The target is the CRISPR type III-B/RAMP module-associated protein Cmr5 from Thomasclavelia.

Target sequence: MNKKNVNAYITTAYDALKDSSMVENNKLTDNYKAQISAFGASIIMGNVKTAIAYFCKNKDKEVIMKVIYKTLKKGSDLKKITGADLFNDVVNETYSKDDVLEAAIAIKLAMNLFEDVEQNRVDE

Starting minibinder: SEEEKEEKKRIFKEILKKYIEILKELLEILEEQNEEEPDEEDEELIEKIEIAIDFLEDTKNDLPHFEDLEELEFILKQAKEFIKRVIRRIKNR

Predicted complex (target, then binder):
């Protein structure tokens, strides 16, 4: 894992999150923080192709794959990309396992820049 | 049922906690081996184990937010296979 690449992705990750359905009114649900953590674990411990395929199973998980893809491919339009696009670009080796992992880490870091939707938390 | 879901989550949390503890023990062993006989591949594996532990700790702490038990089963399977690979590497040193 290359920390310089993670740092380079952070601004793009923030923009991708902001443009996605995962963030509304500058707020992000804890469910997506949990899911990006699970995805990161599955990549590092296992097979990136399998992890992407698994996360493309439903729309809740697929949006995470779209945000990762937009983070990797600056300028892509979230409305036009799919999780299959990420899968295919990993299969054809346009992006490596490390690229996907670095993007996922950058997204996880960028998530800290948004407020939590979980308004049931007692004010600290 | 919701009761069955919550019981399964509790079990998953305990298994996840156990896998994290195992990975921490394996990390210590691998670090000791690497201090005695440095190896670049093992240094990379050490970094991977550290990152995996961080992600698994976050997954464990965020378990109440998981809606999909199949996802948790997938993560546990990946962790189990990863642990097996680390053990195999340590033994083959």
């Amino acid at each position: 894992m290359n920390k310089k690449n993670v740092n380079a992705y952070i601004t793009t990750a923030y923009d991708a999150l902001k443009d996605s359905s995962m963030v509304e009114n500058n707020k992000l649900t804890d469910n997506y923080k949990a899911q990006i953590s699970a995805f990161g674990a599955s990549i590092i411990m296992g097979n990136v192709k399998t992890a992407i395929a698994y996360f493309c199973k439903n729309k809740d998980k697929e949006v995470i794959m779209k945000v990762i893809y937009k983070t990797l491919k600056k300028g892509s339009d979230l409305k036009k990309i799919t999780g299959a696009d990420l899968f295919n670009d990993v299969v054809n080796e346009t992006y490596s396992k490390d690229d996907v992992l670095e993007a996922a880490i950058a997204i996880k870091l960028a998530m800290n820049l948004f407020e939590d939707v979980e308004q049931n938390r007692v004010d600290e | 049922s919701e009761e069955e879901k919550e019981e399964k989550k509790r079990i998953f949390k305990e298994i996840l906690k156990k896998y994290i503890e195992i990975l921490k023990e394996l990390l210590e062993i691998l670090e000791e081996q690497n201090e005695e006989e440095p190896d670049e591949e093992d240094e990379e594996l050490i970094e991977k184990i550290e990152i995996a532990i961080d992600f698994l700790e976050d997954t464990k702490n965020d378990l109440p937010h998981f809606e999909d038990l199949e996802e948790l089963e997938f993560i546990l399977k990946q962790a189990k296979e990863f642990i097996k690979r680390v053990i195999r590497r340590i033994k083959n040193r």

All structures and outcomes here are a model's predictions, not laboratory measurements.

## Mutant 1: E70V + E71M

Binder Glu70 and Glu71, in helix 3, make backbone hydrogen bonds to target Tyr54 and salt bridges to target Lys57 and Lys61, respectively. The mutant is predicted to be about level with the starting design, which remains the reference. Both new residues pack against Tyr54, and Met71 reaches target Phe55, perhaps offsetting the lost salt bridges.

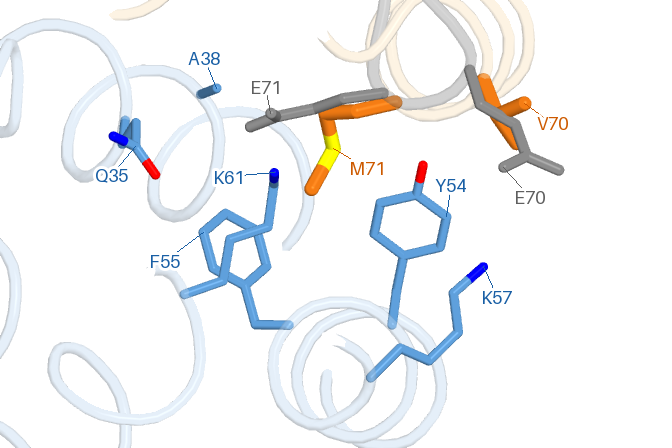
E70V + E71M near target Tyr54, Phe55, Lys57 and Lys61, with old side chains gray, new ones orange and target residues blue. Only one of the repeated predictions is pictured each time, with dashes for its possible hydrogen bonds; a bond that most other predictions lack is treated as absent in the text.

## Mutant 2: E47Q + A79M

Binder Glu47 grazes target Met1, and binder Ala79 rests against target Met45. The prediction hardly moves, so the reference stays. Each new residue keeps the same partner, suggesting that extra bulk at 79 adds little.

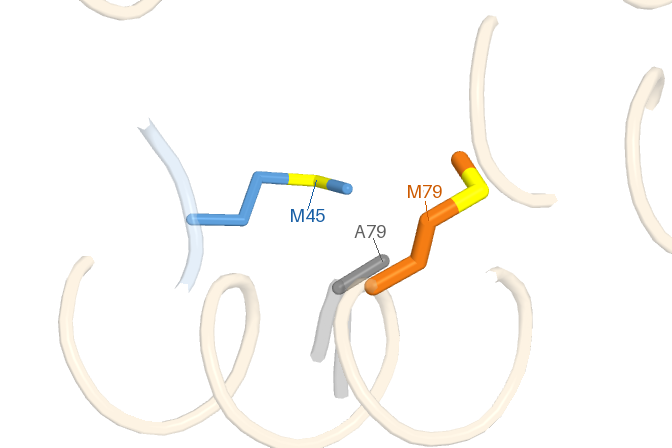
A79M beside target Met45.

## Mutant 3: H65M + E71A + F82I

Binder His65 touches target Asp30, Glu71 engages target Tyr54 and Lys61, and Phe82 lies against target Met45. By the model, this mutant is less likely to bind, and it is dropped. It has no reliable placement on the target, and no one mutation can be blamed.

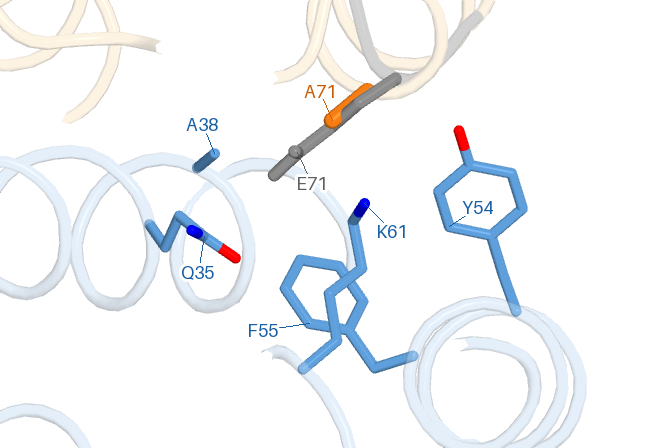
E71A near target Ala38, Tyr54, Phe55 and Lys61.

## Mutant 4: F55V

Binder Phe55, in helix 2, covers target Ser37, Gly40, Ala41, Ile105 and Lys108. The mutant comes out behind in the prediction and is discarded. The model cannot settle on a bound arrangement, probably because valine is too short to span this patch.

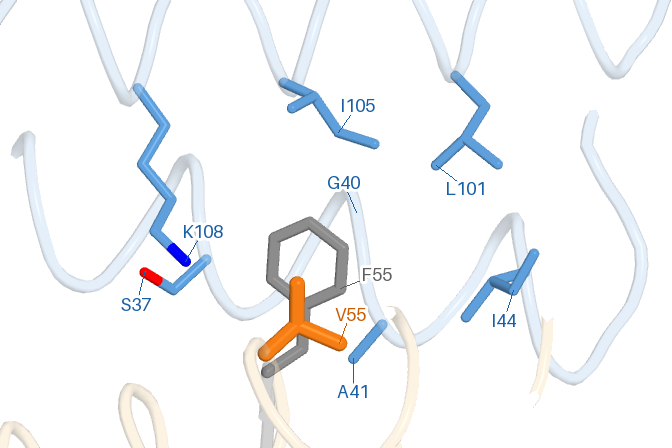
F55V facing target Ser37, Gly40, Ala41, Ile105 and Lys108.

## Mutant 5: F55Y + F66M + F74Q

Besides Phe55, this mutant replaces binder Phe66, which touches target Ala34 and Ala38, and Phe74, which touches target Ser42, Thr50, Ala51 and Tyr54. It trails the reference in the prediction and is set aside. Its placement is uncertain; added polarity at 55 or 74, or the lost ring at 66, could be responsible.

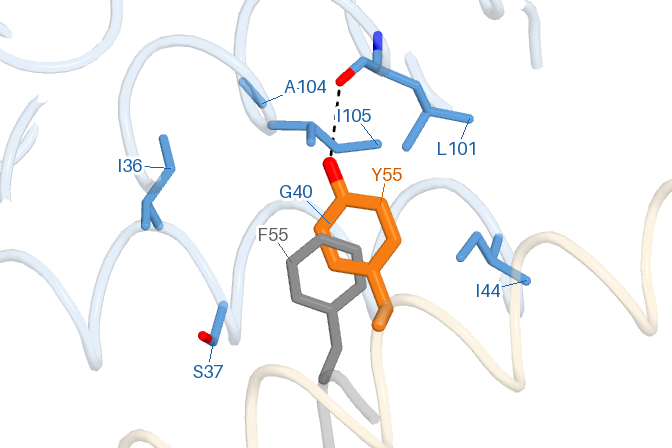
F55Y near target Ser37, Gly40, Leu101 and Ile105.

## Mutant 6: K48R + H65Y

Binder Lys48 lies against target Ile44, and His65 against target Asp30. The pair comes out ahead in the prediction and becomes the reference. Arg48 adds a hydrogen bond to the Ile44 backbone, despite the like charge of nearby target Lys97, while Tyr65 keeps the Asp30 contact. The new bond may help, but neither mutation is tested alone.

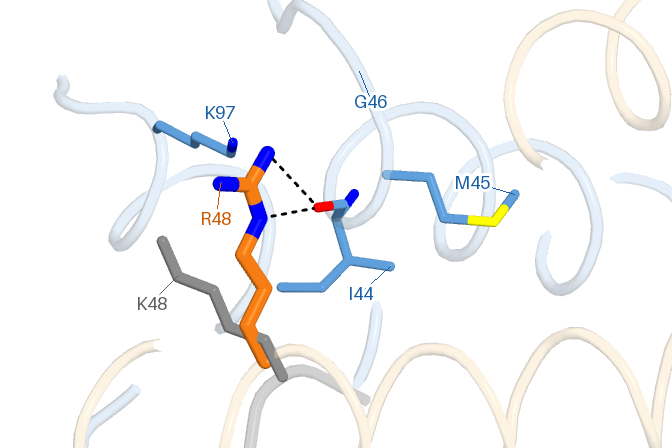
K48R near target Ile44, Met45 and Lys97.

## Mutant 7: I75V

Binder Ile75 contacts target Ala38 and Ser42. The model rates the mutant more likely to bind, and it is carried forward. Val75 keeps Ala38, while binder Phe74 picks up target Ala51 and Glu70 pairs with target Lys61. The smaller side chain may let helix 3 sit more snugly.

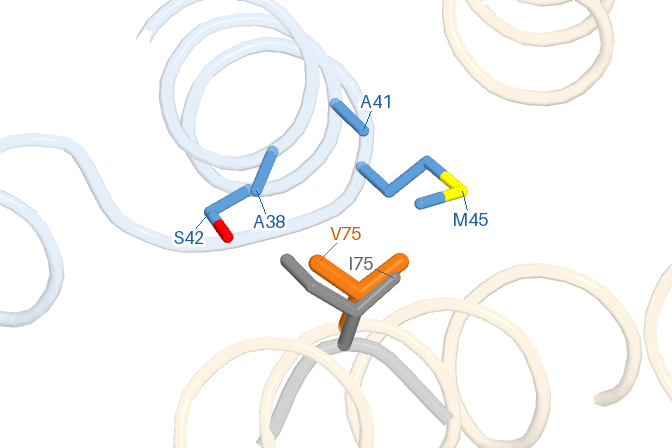
I75V facing target Ala38, Ala41, Ser42 and Met45.

## Mutant 8: L56I + E70N

Binder Leu56 touches target Met45, while Glu70 bonds to target Tyr54, Lys57 and Lys61. The prediction is essentially a tie, leaving the reference in place. Ile56 retains Met45, and Asn70 keeps the backbone hydrogen bond to Tyr54 but forms no salt bridges. Charge at 70 again seems dispensable.

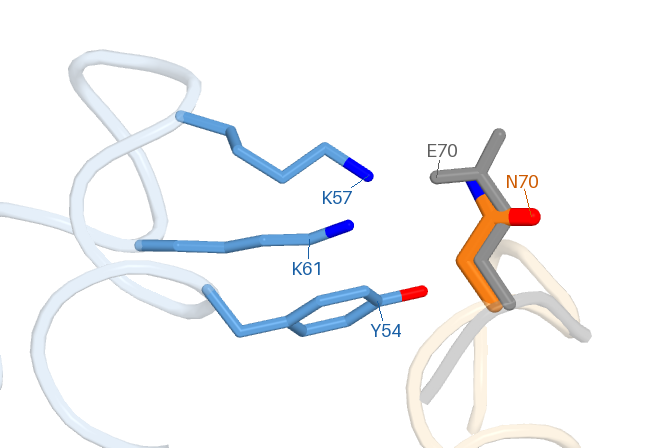
E70N near target Tyr54, Lys57 and Lys61.

## Mutant 9: E47Y + F74Y

Binder Glu47 now hydrogen-bonds to the backbone of target Met1, and Phe74 sits against target Ser42, Thr50, Ala51 and Tyr54. The mutant falls behind in the prediction and is not kept. Tyr74 has the same partners, but Tyr47 only packs against Met1, and binder Glu70 loses target Lys61. The lost bonds or the added hydroxyl at 74 may be the cost.

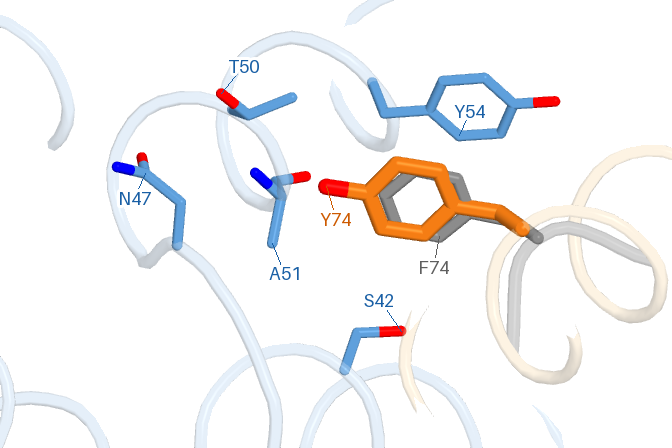
F74Y among target Ser42, Thr50, Ala51 and Tyr54.

## Mutant 10: V75Y

Binder Val75 rests on target Ala38. This mutant is far less likely to bind, by the model, and the reference stands. No dependable complex emerges. Since trimming isoleucine to valine helped, the space is probably too tight for a ring.

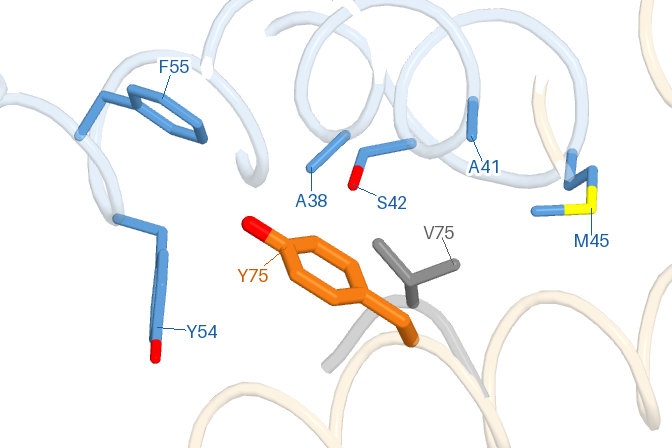
V75Y near target Ala38, Ala41, Ser42 and Tyr54.

## Mutant 11: I51M + F74W

Binder Ile51 touches target Met1, Ile44 and Leu101, and Phe74 occupies its site beside target Tyr54. The prediction puts the mutant behind, so it is dropped. Binder Met51 keeps its partners, but Trp74 loses target Ser42 and Ala51. The larger ring may fit poorly, although its effect is not isolated.

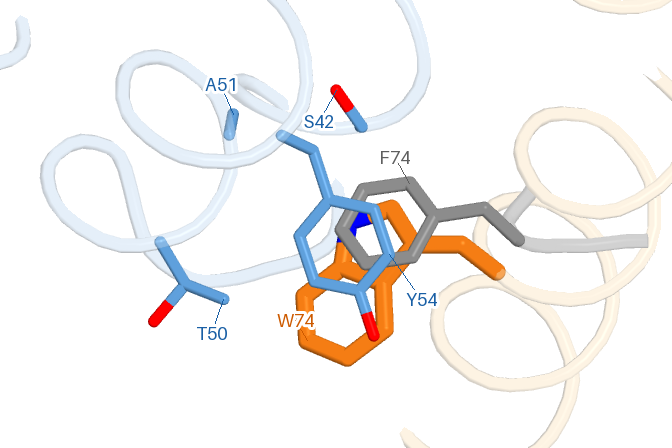
F74W near target Ser42, Thr50, Ala51 and Tyr54.

## Mutant 12: L56T

Binder Leu56 leans on target Met45. The mutant moves ahead in the prediction and takes over as the reference. Thr56 only brushes target Ala41 and Met45, but binder Thr59 gains a hydrogen bond to the target Ser37 backbone, and Val75 reaches Ala41. Less bulk may allow a closer approach.

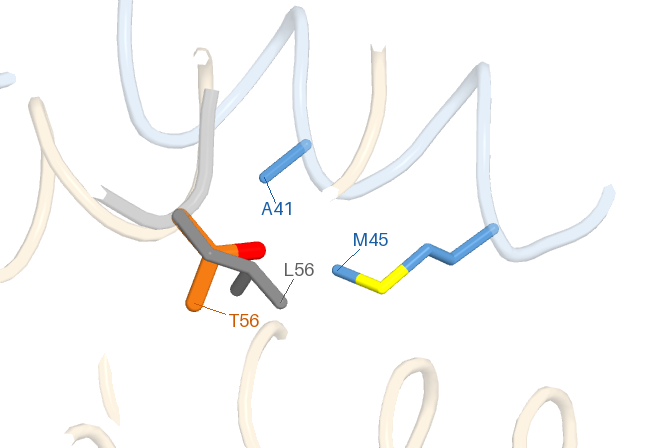
L56T beside target Ala41 and Met45.

## Mutant 13: T59V + F74M

Binder Thr59 holds that bond to target Ser37, and Phe74 contacts target Ser42, Thr50, Ala51 and Tyr54. Together the mutations make binding more likely, by the model, and both are kept. Val59 packs against Ser37 and Met74 against Tyr54, while binder Tyr65 and Gln78 gain hydrogen bonds to target Asn31 and Ser42. Flexible methionine may ease the fit, though the credit cannot be divided.

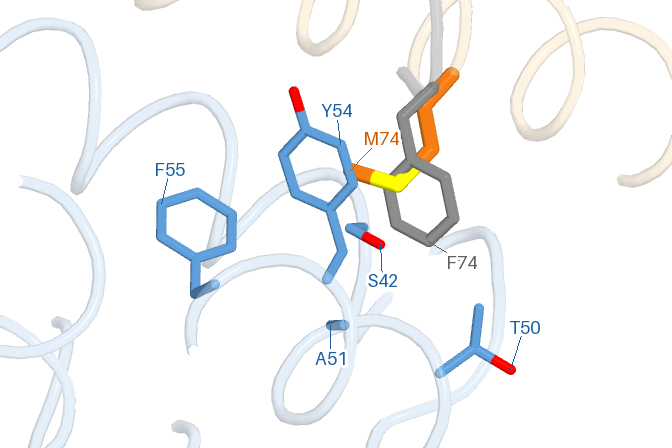
F74M near target Ser42, Ala51, Tyr54 and Phe55.

## Mutant 14: E70G + Q78S + I87K

Binder Glu70 contacts target Tyr54 and Lys57, Gln78 contacts target Ser42 and Gly46, and Ile87 has no lasting target partner. This mutant comes out ahead in the prediction and is the new reference. Gly70 skims Tyr54, Ser78 meets target Met45, and Lys87 stays clear of the target. Binder Asp68 gains a hydrogen bond to Tyr54, and Val59 reaches target Ala38. Smaller side chains may help here too, but the cause is unresolved.

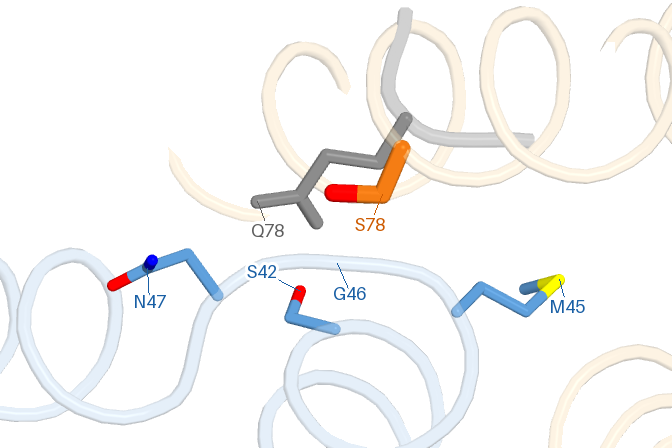
Q78S near target Ser42, Met45 and Gly46.

## Mutant 15: A52L

Binder Ala52 nestles against target Ile44 and Met45. The mutant lands far behind in the prediction and is discarded. Leu52 adds target Ala41, but binder Arg48, Asp62 and Tyr65 lose contacts with target Ile44, Ser37 and Asp30, respectively. Leucine probably pushes helix 2 out of position.

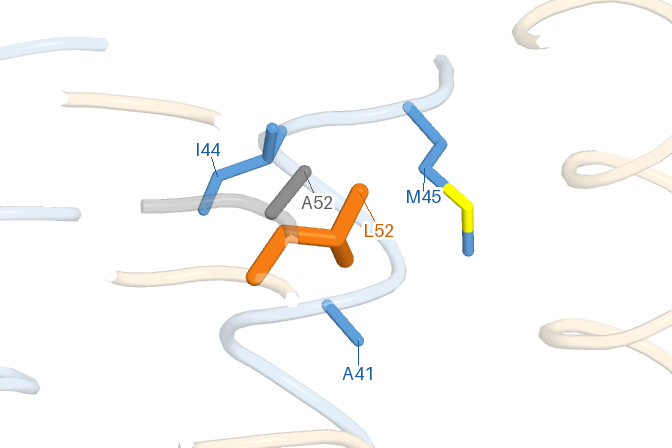
A52L against target Ala41, Ile44 and Met45.

## Mutant 16: F55A + E71N

Binder Phe55 spans target Ser37, Gly40, Ala41, Leu101, Ile105 and Lys108, while Glu71 engages target Ala38, Tyr54, Phe55 and Lys61. The model finds the mutant less likely to bind, and the reference holds. Ala55 retains only Ala41, and Asn71 only a hydrogen bond to Lys61. Losing the ring is a likely cause, given F55V, but E71N may contribute.

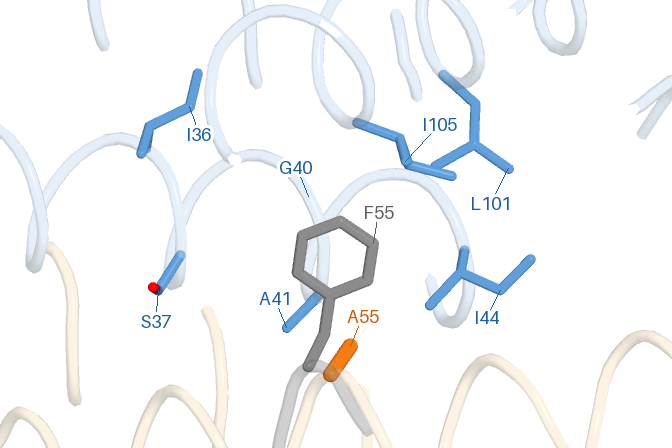
F55A facing target Ser37, Gly40, Ala41 and Ile105.

## Final design

Mutant 14 is the best overall, carrying K48R + L56T + T59V + H65Y + E70G + F74M + I75V + Q78S + I87K. It comes out far ahead of the start in the prediction, with a confidently modelled interface.

Final sequence: SEEEKEEKKRIFKEILKKYIEILKELLEILEEQNEEEPDEEDEELIERIEIAIDFTEDVKNDLPYFEDLGELEMVLKSAKEFIKRVKRRIKNR

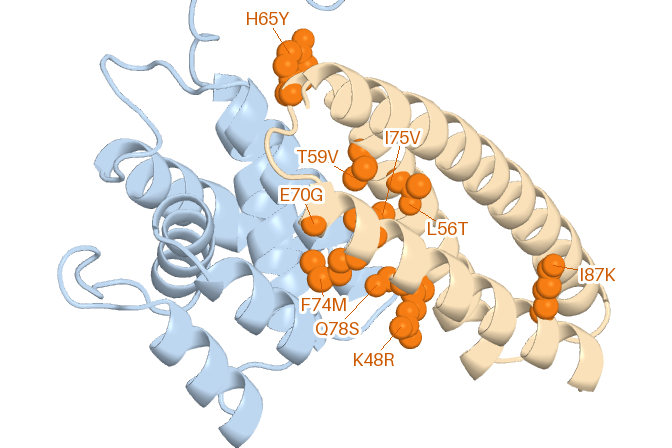
The final complex, with the target pale blue, the binder pale orange and side chains that differ from the start as orange spheres.

## What the target wants

The predictions favor a close, largely nonpolar fit of binder helices 2 and 3 against the target helix bearing Ser37 to Met45. They favor phenylalanine at binder position 55, over target Gly40, Ala41 and Ile105, with small neighbors: alanine at 52, threonine at 56 and valine at 75. Val59, Met74 and Ser78 suit this surface too, though they are tested only in combinations. Binder Ile51, Phe66 and Phe82 supply further packing against target Ile44, Ala38 and Met45, respectively.

Around this core, the best model uses binder Arg48 and Arg85 to bond to the target backbone at Ile44 and Met45, and Tyr65 to meet target Asp30 and Asn31. Binder Asp58 pairs with target Lys108, and Asp68 and Glu71 with target Lys61, whereas position 70 appears to need no charge.

The predictions argue most strongly against bulk at binder positions 52 and 75, and also against shrinking Phe55. Larger or more polar residues at 74 are doubtful, since they appear only in mutants that fall behind.